# Side-chain replacements in a minibinder against a HigA family antidote protein

The target is a bacterial addiction module antidote protein of the HigA family.

Target sequence: MLILWIAIKKGNSFVRRIIKNPITPGEMLKEEFLIPLKLTQRHFANHIGVDTKTINRVVKGRTALTPELAVKFAAAFSMNAEFWLNLQHAVDLWKIHKSGKNLPKPLIKAS

Starting binder sequence: QRPPPASARIAMIIGSGEYRSAEELRRKYEEFKRLHEEYKREVREAGGSERYLRFLDRLGDFTELQFELALAAQ

This is the structural model for those sequences.
Amino acid sequence: MLILWIAIKKGNSFVRRIIKNPITPGEMLKEEFLIPLKLTQRHFANHIGVDTKTINRVVKGRTALTPELAVKFAAAFSMNAEFWLNLQHAVDLWKIHKSGKNLPKPLIKAS
Amino acid sequence: QRPPPASARIAMIIGSGEYRSAEELRRKYEEFKRLHEEYKREVREAGGSERYLRFLDRLGDFTELQFELALAAQ
């Protein structure tokens, strides 16, 4: 599945891209959907059949957007679930990048 | 409450896959960039917060990523 990495094909190499300081799914939901559509978190949560506290935690950035929620957000707004999955993937990849942890050496060599 | 900007609708179209070809996708992204810069200018002139203006810059970054991912899928 496509993740938040851009595979730019140039010869036989790929370039990985990390979005620095990415918008969280909660920020996107609030700023570009709830506010413009005049929807409260409670009304939105009720519409998609989830607890209002769950939506509040996502908006505040305290909880990751699960794939189930991403599908529900996408259905509610008539859009591709990958939009929401890409938002969360960017956050996760940035956090790993910021942690400074070394990645394992490849087990499959480039040939 | 602020009205939805035209650029937000285009960003949603790019994210939803509502385009038929790479050419249409590229045109929509160019239109997004023009409208997004215009919207940022309007927000700044209306006294919009620096937090929101920074959010709009970050939205541009994400929309560019979505555009690049969509092109790679063509």

All structures and changes in binding described here are computational predictions, and none has been checked by experiment.

## P to I at position 4 and F to K at position 55

These replacements are expected to reduce affinity, so the starting design remains the parent, the best design so far. Binder loop residue 4 moves from target P36 to L37. In helix 3, binder F55 lies against target I23, E27, E31 and E32, whereas lysine offers only a salt bridge to E31. The lost packing is a likely cause, although neither replacement is tested alone.

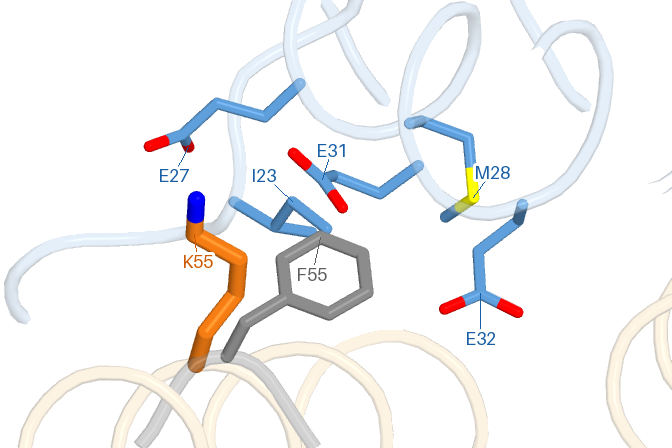
F to K at position 55 beside target I23, E27, E31 and E32, with the old side chain gray, the new one orange and target residues blue. Here and below, any dashes link polar atoms that lie close in one sampled model; only those that persist from model to model count as bonds in the text.

## Q to P at position 1 and G to A at position 15

This variant is expected to enhance affinity and becomes the parent. At the binder's N terminus, proline loosens the contact with target K38. In helix 1, alanine rests on target F83, which glycine only grazes. The added methyl group may improve nonpolar packing, but its effect cannot be separated from the proline's.

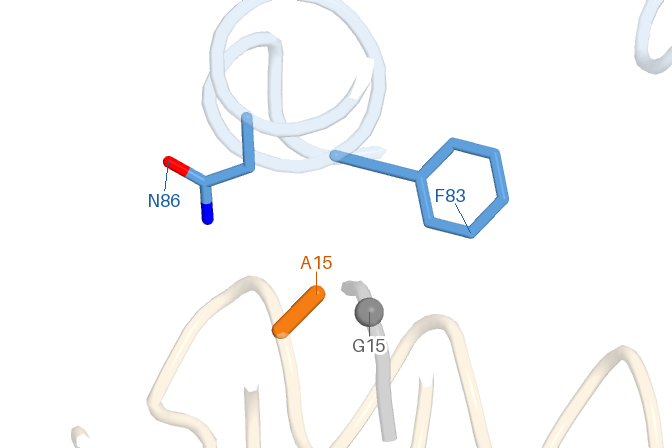
G to A at position 15, with target F83 and N86.

## E to D at position 18 and L to V at position 56

The pair is expected to reduce affinity and is not retained. Both side chains shorten, removing faint contacts of binder loop residue 18 with target N80 and of helix 3 residue 56 with target E32. Binder L59 gains packing on target E32, but binder F55 leaves target M28. The shorter residues may fill the interface edge less well.

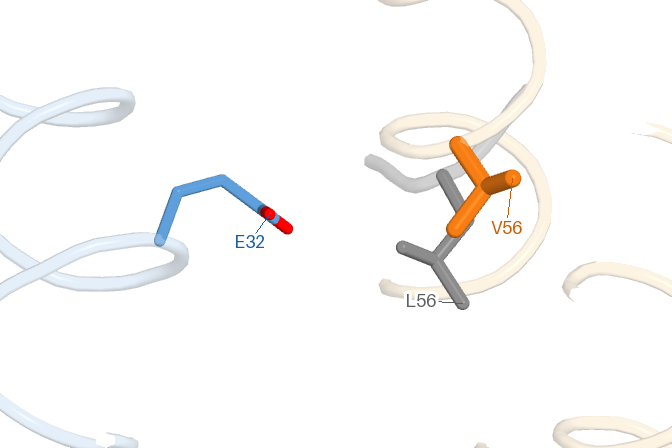
L to V at position 56, with target E32.

## D to R at position 61

Arginine at this helix 3 site is expected to reduce affinity, and the parent stands. A marginal contact with target I19 gives way to equally marginal ones with K20 and N21, possibly placing like charges near each other. Binder M12 and F55 also lose packing on target F83 and M28, respectively, although binder L59 reaches target E32.

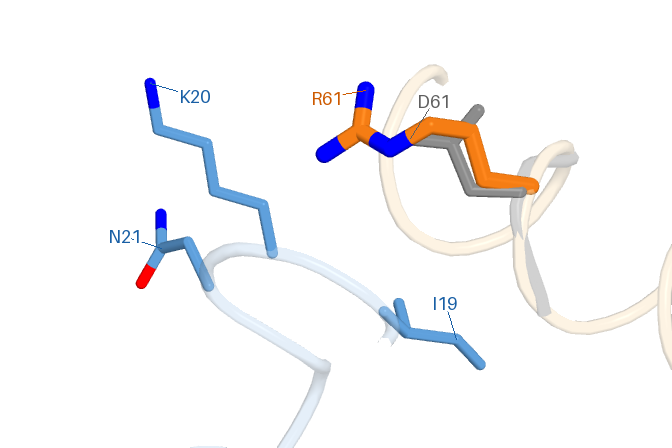
D to R at position 61, with target I19, K20 and N21.

## R to N at position 51

This helix 3 replacement is expected to reduce affinity sharply and is discarded. The parent's R51 only brushes target E31, and the variant cannot be placed reliably on the target. Losing positive charge near an acidic surface may matter, but the contacts do not explain so large an effect.

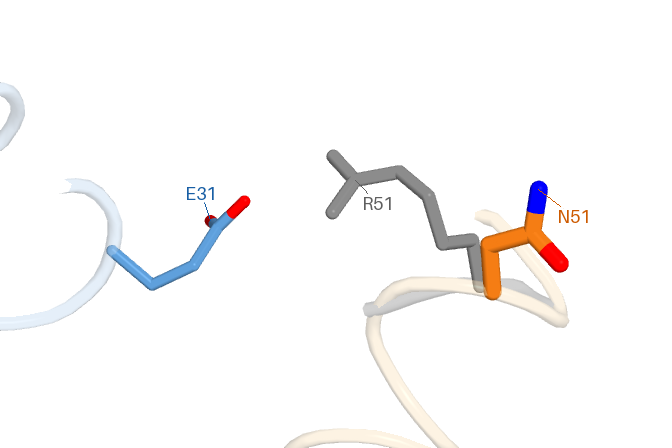
R to N at position 51, overlaid on the parent's pose beside target E31.

## S to R at position 7, A to F at position 8, M to E at position 12 and L to F at position 59

Together these are expected to enhance affinity, and all four are carried forward. In helix 1, binder R7 adds a salt bridge to target E32, and binder F8 spreads over target E32, F33, M79 and F83. Binder E12 gives up target F33, keeps M79 and F83, and hydrogen bonds to the N80 backbone.

In helix 3, binder F59 extends its contact from target I23 to include M28 and E32. Broader packing and new polar contacts plausibly outweigh the lost hydrogen bond from binder Y52 to target E32, though no single replacement can be credited.

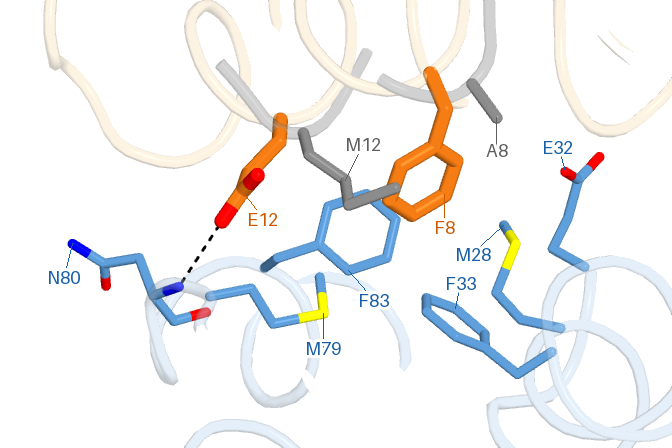
M to E at position 12 and A to F at position 8, with target E32, F33, M79, N80 and F83.

## E to M at position 12 and F to R at position 55

The combination is expected to reduce affinity greatly, leaving the parent in place. Methionine preserves packing on target M79 and F83 but loses the N80 backbone bond. Arginine pairs with target E27 and touches E31, but abandons I23, M28 and E32. Other losses include the salt bridge from binder R51 to target E31. As with lysine, charge seems a poor substitute for the ring at position 55.

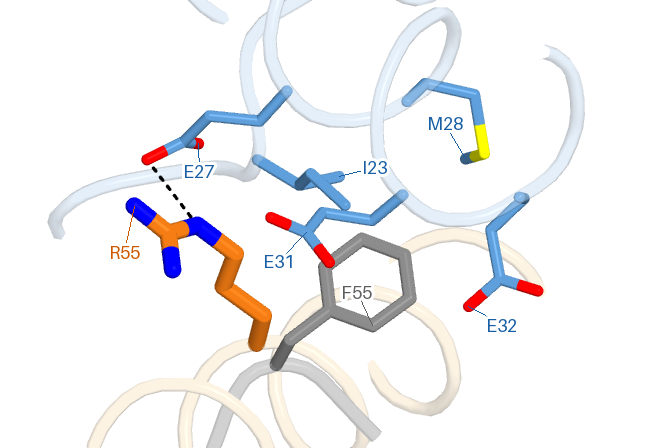
F to R at position 55, with target I23, E27, M28, E31 and E32.

## F to M at position 8

Methionine is expected to enhance affinity, giving a new parent. It keeps the helix 1 contacts with target E32 and F33 while releasing M79 and F83. The reduced contact does not itself explain the gain, but a flexible chain may fit here with less strain than a rigid ring.

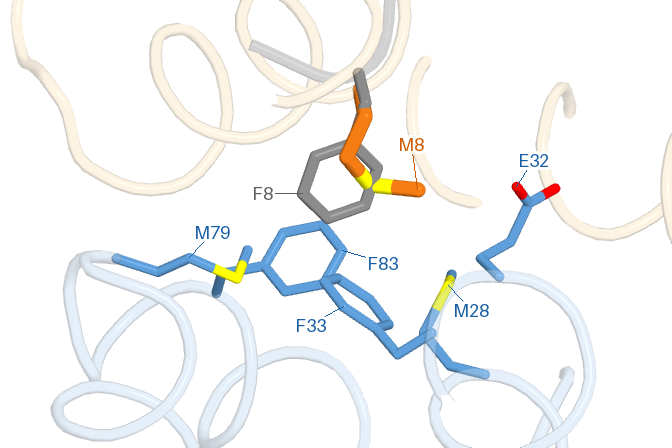
F to M at position 8, with target E32, F33, M79 and F83.

## R to N at position 7, F to W at position 55, L to N at position 65 and A to L at position 72

This set is expected to reduce affinity substantially and is dropped. Binder N7 loses the salt bridge to target E32, and binder N65, in helix 3, keeps target I19 but loses R17. Position 72 makes no lasting contact either way. Tryptophan retains the phenylalanine's partners and adds a hydrogen bond to target E32, while binder Y52 stops packing on target E31. Crowding by the larger ring or polarity at position 65 could contribute.

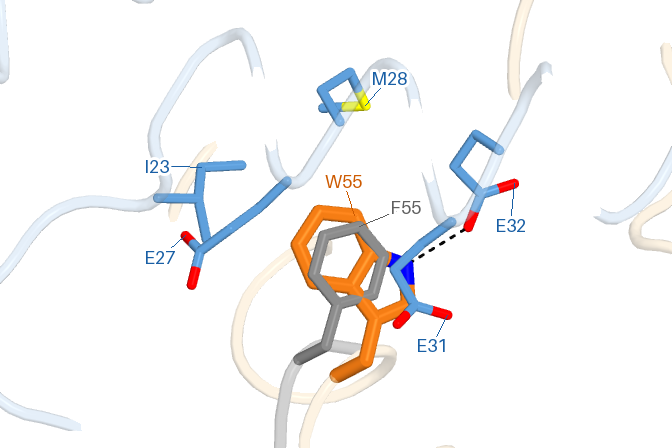
F to W at position 55, with target I23, E27, M28, E31 and E32.

## E to M at position 12, F to L at position 59, L to E at position 65 and F to Y at position 67

These changes are expected to reduce affinity, so the parent is kept. Binder M12 lacks the backbone bond to target N80, binder L59 no longer reaches target E32, and binder M8 loses target F33. Binder E65 still lies on target R17 and I19, and position 67 remains without a steady partner. Several small losses may add up.

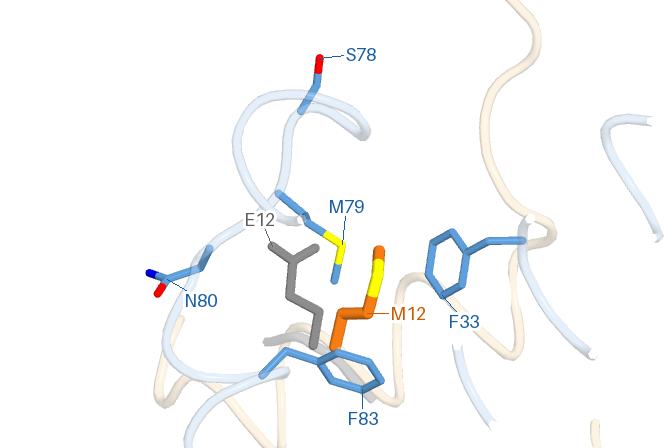
E to M at position 12, with target M79, N80 and F83.

## R to S at position 7, M to F at position 8, E to M at position 12 and L to D at position 65

The variant is expected to reduce affinity and is set aside. Binder F8 adds packing on target M28 and F83, and binder F59 also reaches target F83. However, position 7 loses its salt bridge, position 65 loses target R17, and binder residues 12 and 18 lose their hydrogen bonds to target N80. The extra aromatic contact apparently does not compensate.

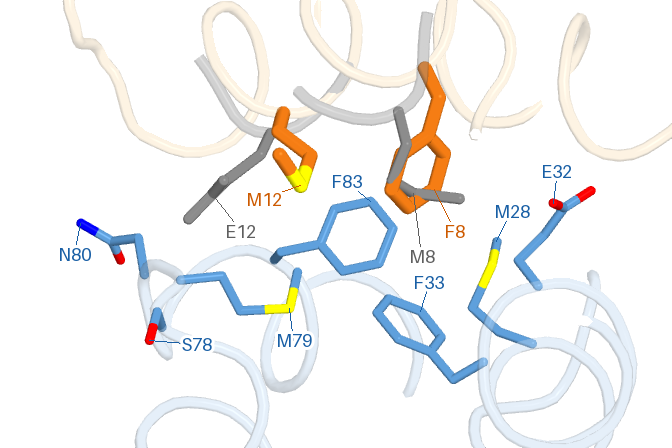
M to F at position 8 and E to M at position 12, with target M28, F33, M79, N80 and F83.

## R to E at position 7

Reversing this charge is expected to leave affinity about unchanged, and the parent keeps arginine. The salt bridge to target E32 disappears, while binder P1 and R2 gain contacts with target L37 and P36, respectively. Either the bridge contributes little or the N-terminal contacts offset its loss.

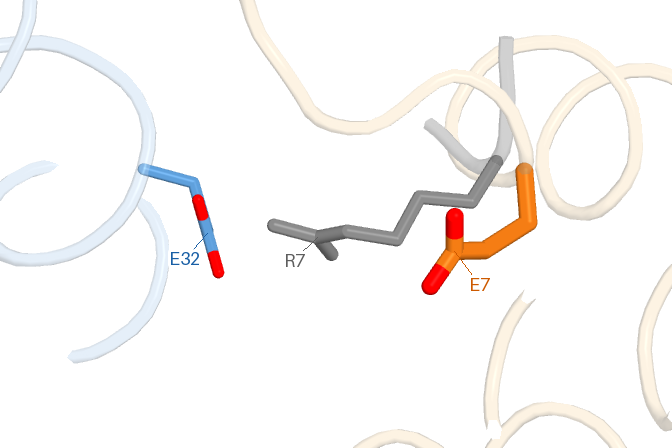
R to E at position 7, with target E32.

## E to L at position 12, F to E at position 59, F to L at position 62 and L to N at position 69

These replacements are expected to reduce affinity severely, and none is kept. No reliable binding arrangement emerges, so the new contacts are unknown. In the parent, F59 covers target I23, M28 and E32, while binder F62 covers target F83, N86 and L87, and binder L69 has no steady contact. Removing both rings and the E12 hydrogen bond plausibly undermines the binder's main contact surface.

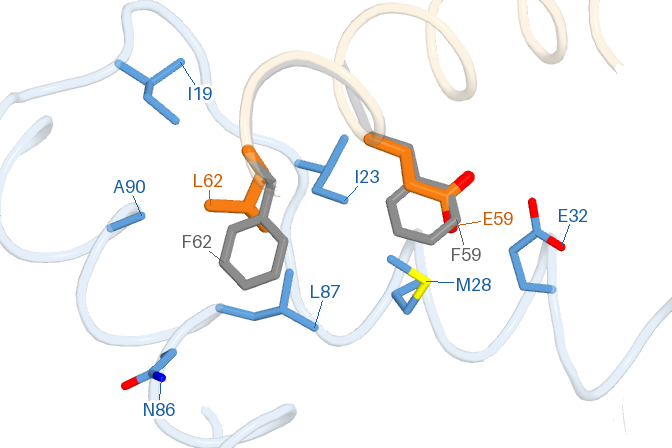
F to L at position 62 and F to E at position 59, overlaid on the parent's pose near target I23, M28, E32, N86 and L87.

## E to I at position 68

Essentially no change in affinity is expected, and glutamate stays. This helix 3 residue exchanges a salt bridge with target R17 for packing on target I6, I8 and R17. The two kinds of contact appear to be of similar value here.

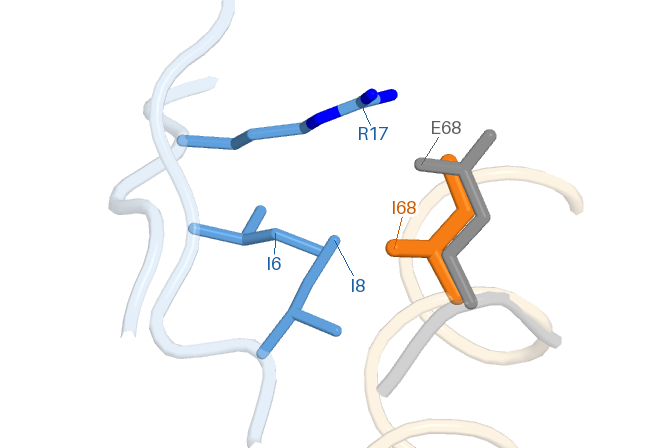
E to I at position 68, with target I6, I8 and R17.

## R to F at position 7, E to Q at position 12, Y to K at position 52 and R to K at position 58

Taken together, these are expected to reduce affinity and are not adopted. Binder F7 makes no steady contact, and binder Q12 retains only target M79. In helix 3, binder K52 trades packing and a hydrogen bond for salt bridges with target E31 and E32. Binder K58 keeps target I23 and E27 but loses hydrogen bonds to the N21 and P22 backbone, which probably depend on arginine's branched guanidinium group.

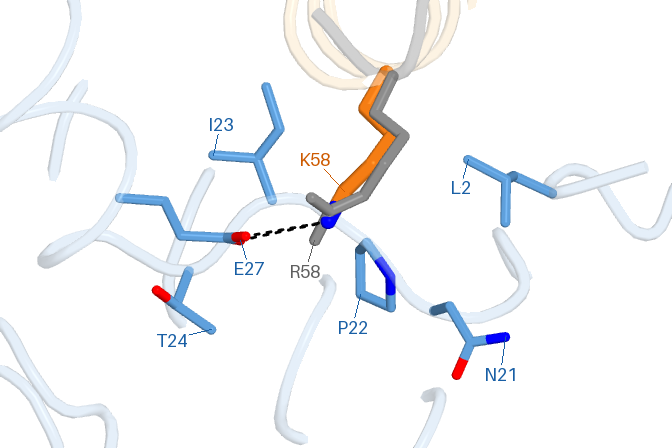
R to K at position 58, with target N21, P22, I23 and E27.

## M to F at position 8 and D to R at position 61

This pairing is expected to reduce affinity markedly, and the parent is unchanged. Binder F8 adds target M28 and F83, while binder residue 61 moves from grazing target I19 to resting on target M1. These added contacts do not explain the result, but it agrees with the earlier single replacements, which favor methionine at 8 and aspartate at 61.

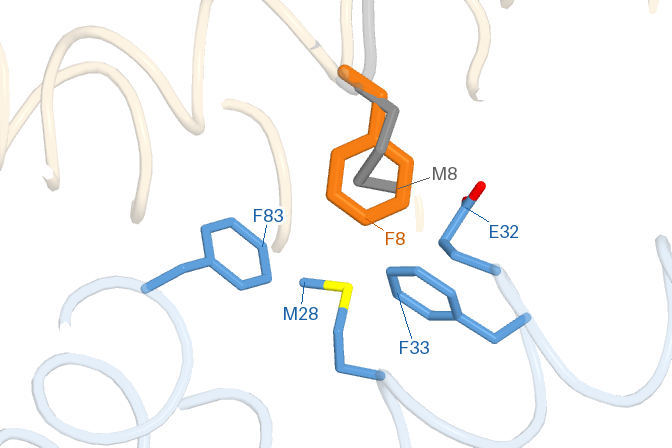
M to F at position 8, with target M28, E32, F33 and F83.

## A to L at position 11 and F to Y at position 62

The two are expected to reduce affinity strongly and are not carried forward. Tyrosine keeps the ring's packing and adds hydrogen bonds to the backbone of target F83 and L87. In helix 1, binder residue 11 now skims target E32 and F33 instead of F83. The binder shifts, taking its M8 off target E32 and F33 and its E12 off target M79. Accommodating either larger side chain may disturb helix 1.

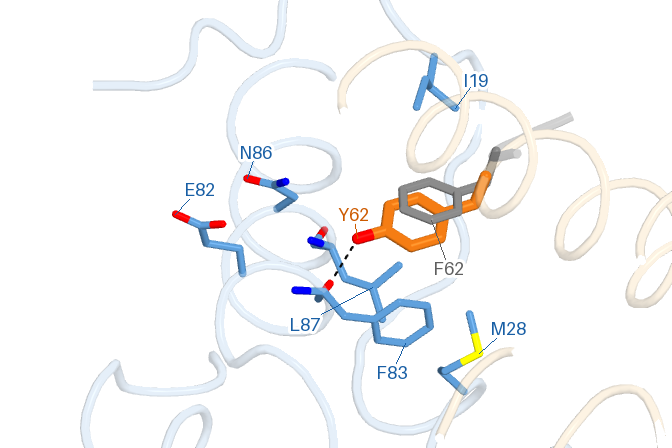
F to Y at position 62, with target F83, N86 and L87.

## The final design and what the target favors

The best design combines Q to P at position 1, S to R at position 7, A to M at position 8, M to E at position 12, G to A at position 15 and L to F at position 59. Together these are expected to enhance affinity greatly over the start.

Final binder sequence: PRPPPARMRIAEIIASGEYRSAEELRRKYEEFKRLHEEYKREVREAGGSERYLRFLDRFGDFTELQFELALAAQ

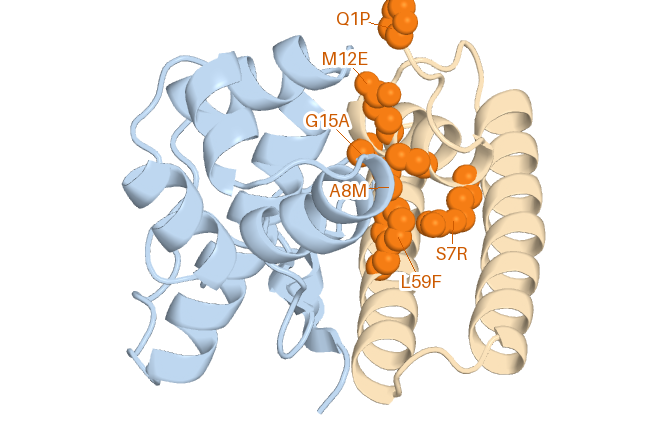
The final complex, with the target pale blue, the binder pale orange and side chains that differ from the start as orange spheres.

The predictions favor phenylalanines at binder positions 55, 59 and 62, covering the target surface around I23, M28, F83 and L87. Beside them, binder R58 bonds to the target backbone and E27, binder R51 pairs with target E31, and binder L65 lies on target R17 and I19. On helix 1, they favor flexible methionine at 8, a glutamate at 12 that both packs and bonds to the target N80 backbone, and alanine at 15 against target F83. Only the preferences for binder M8, R51 and D61 rest on single replacements, and the others are inferred from combinations.

The salt bridges at binder positions 7 and 68 appear dispensable. The predictions disfavor asparagine at 51, arginine at 61, and variants that exchange the three central phenylalanines for charged, smaller or bulkier side chains, even when new hydrogen bonds or salt bridges form.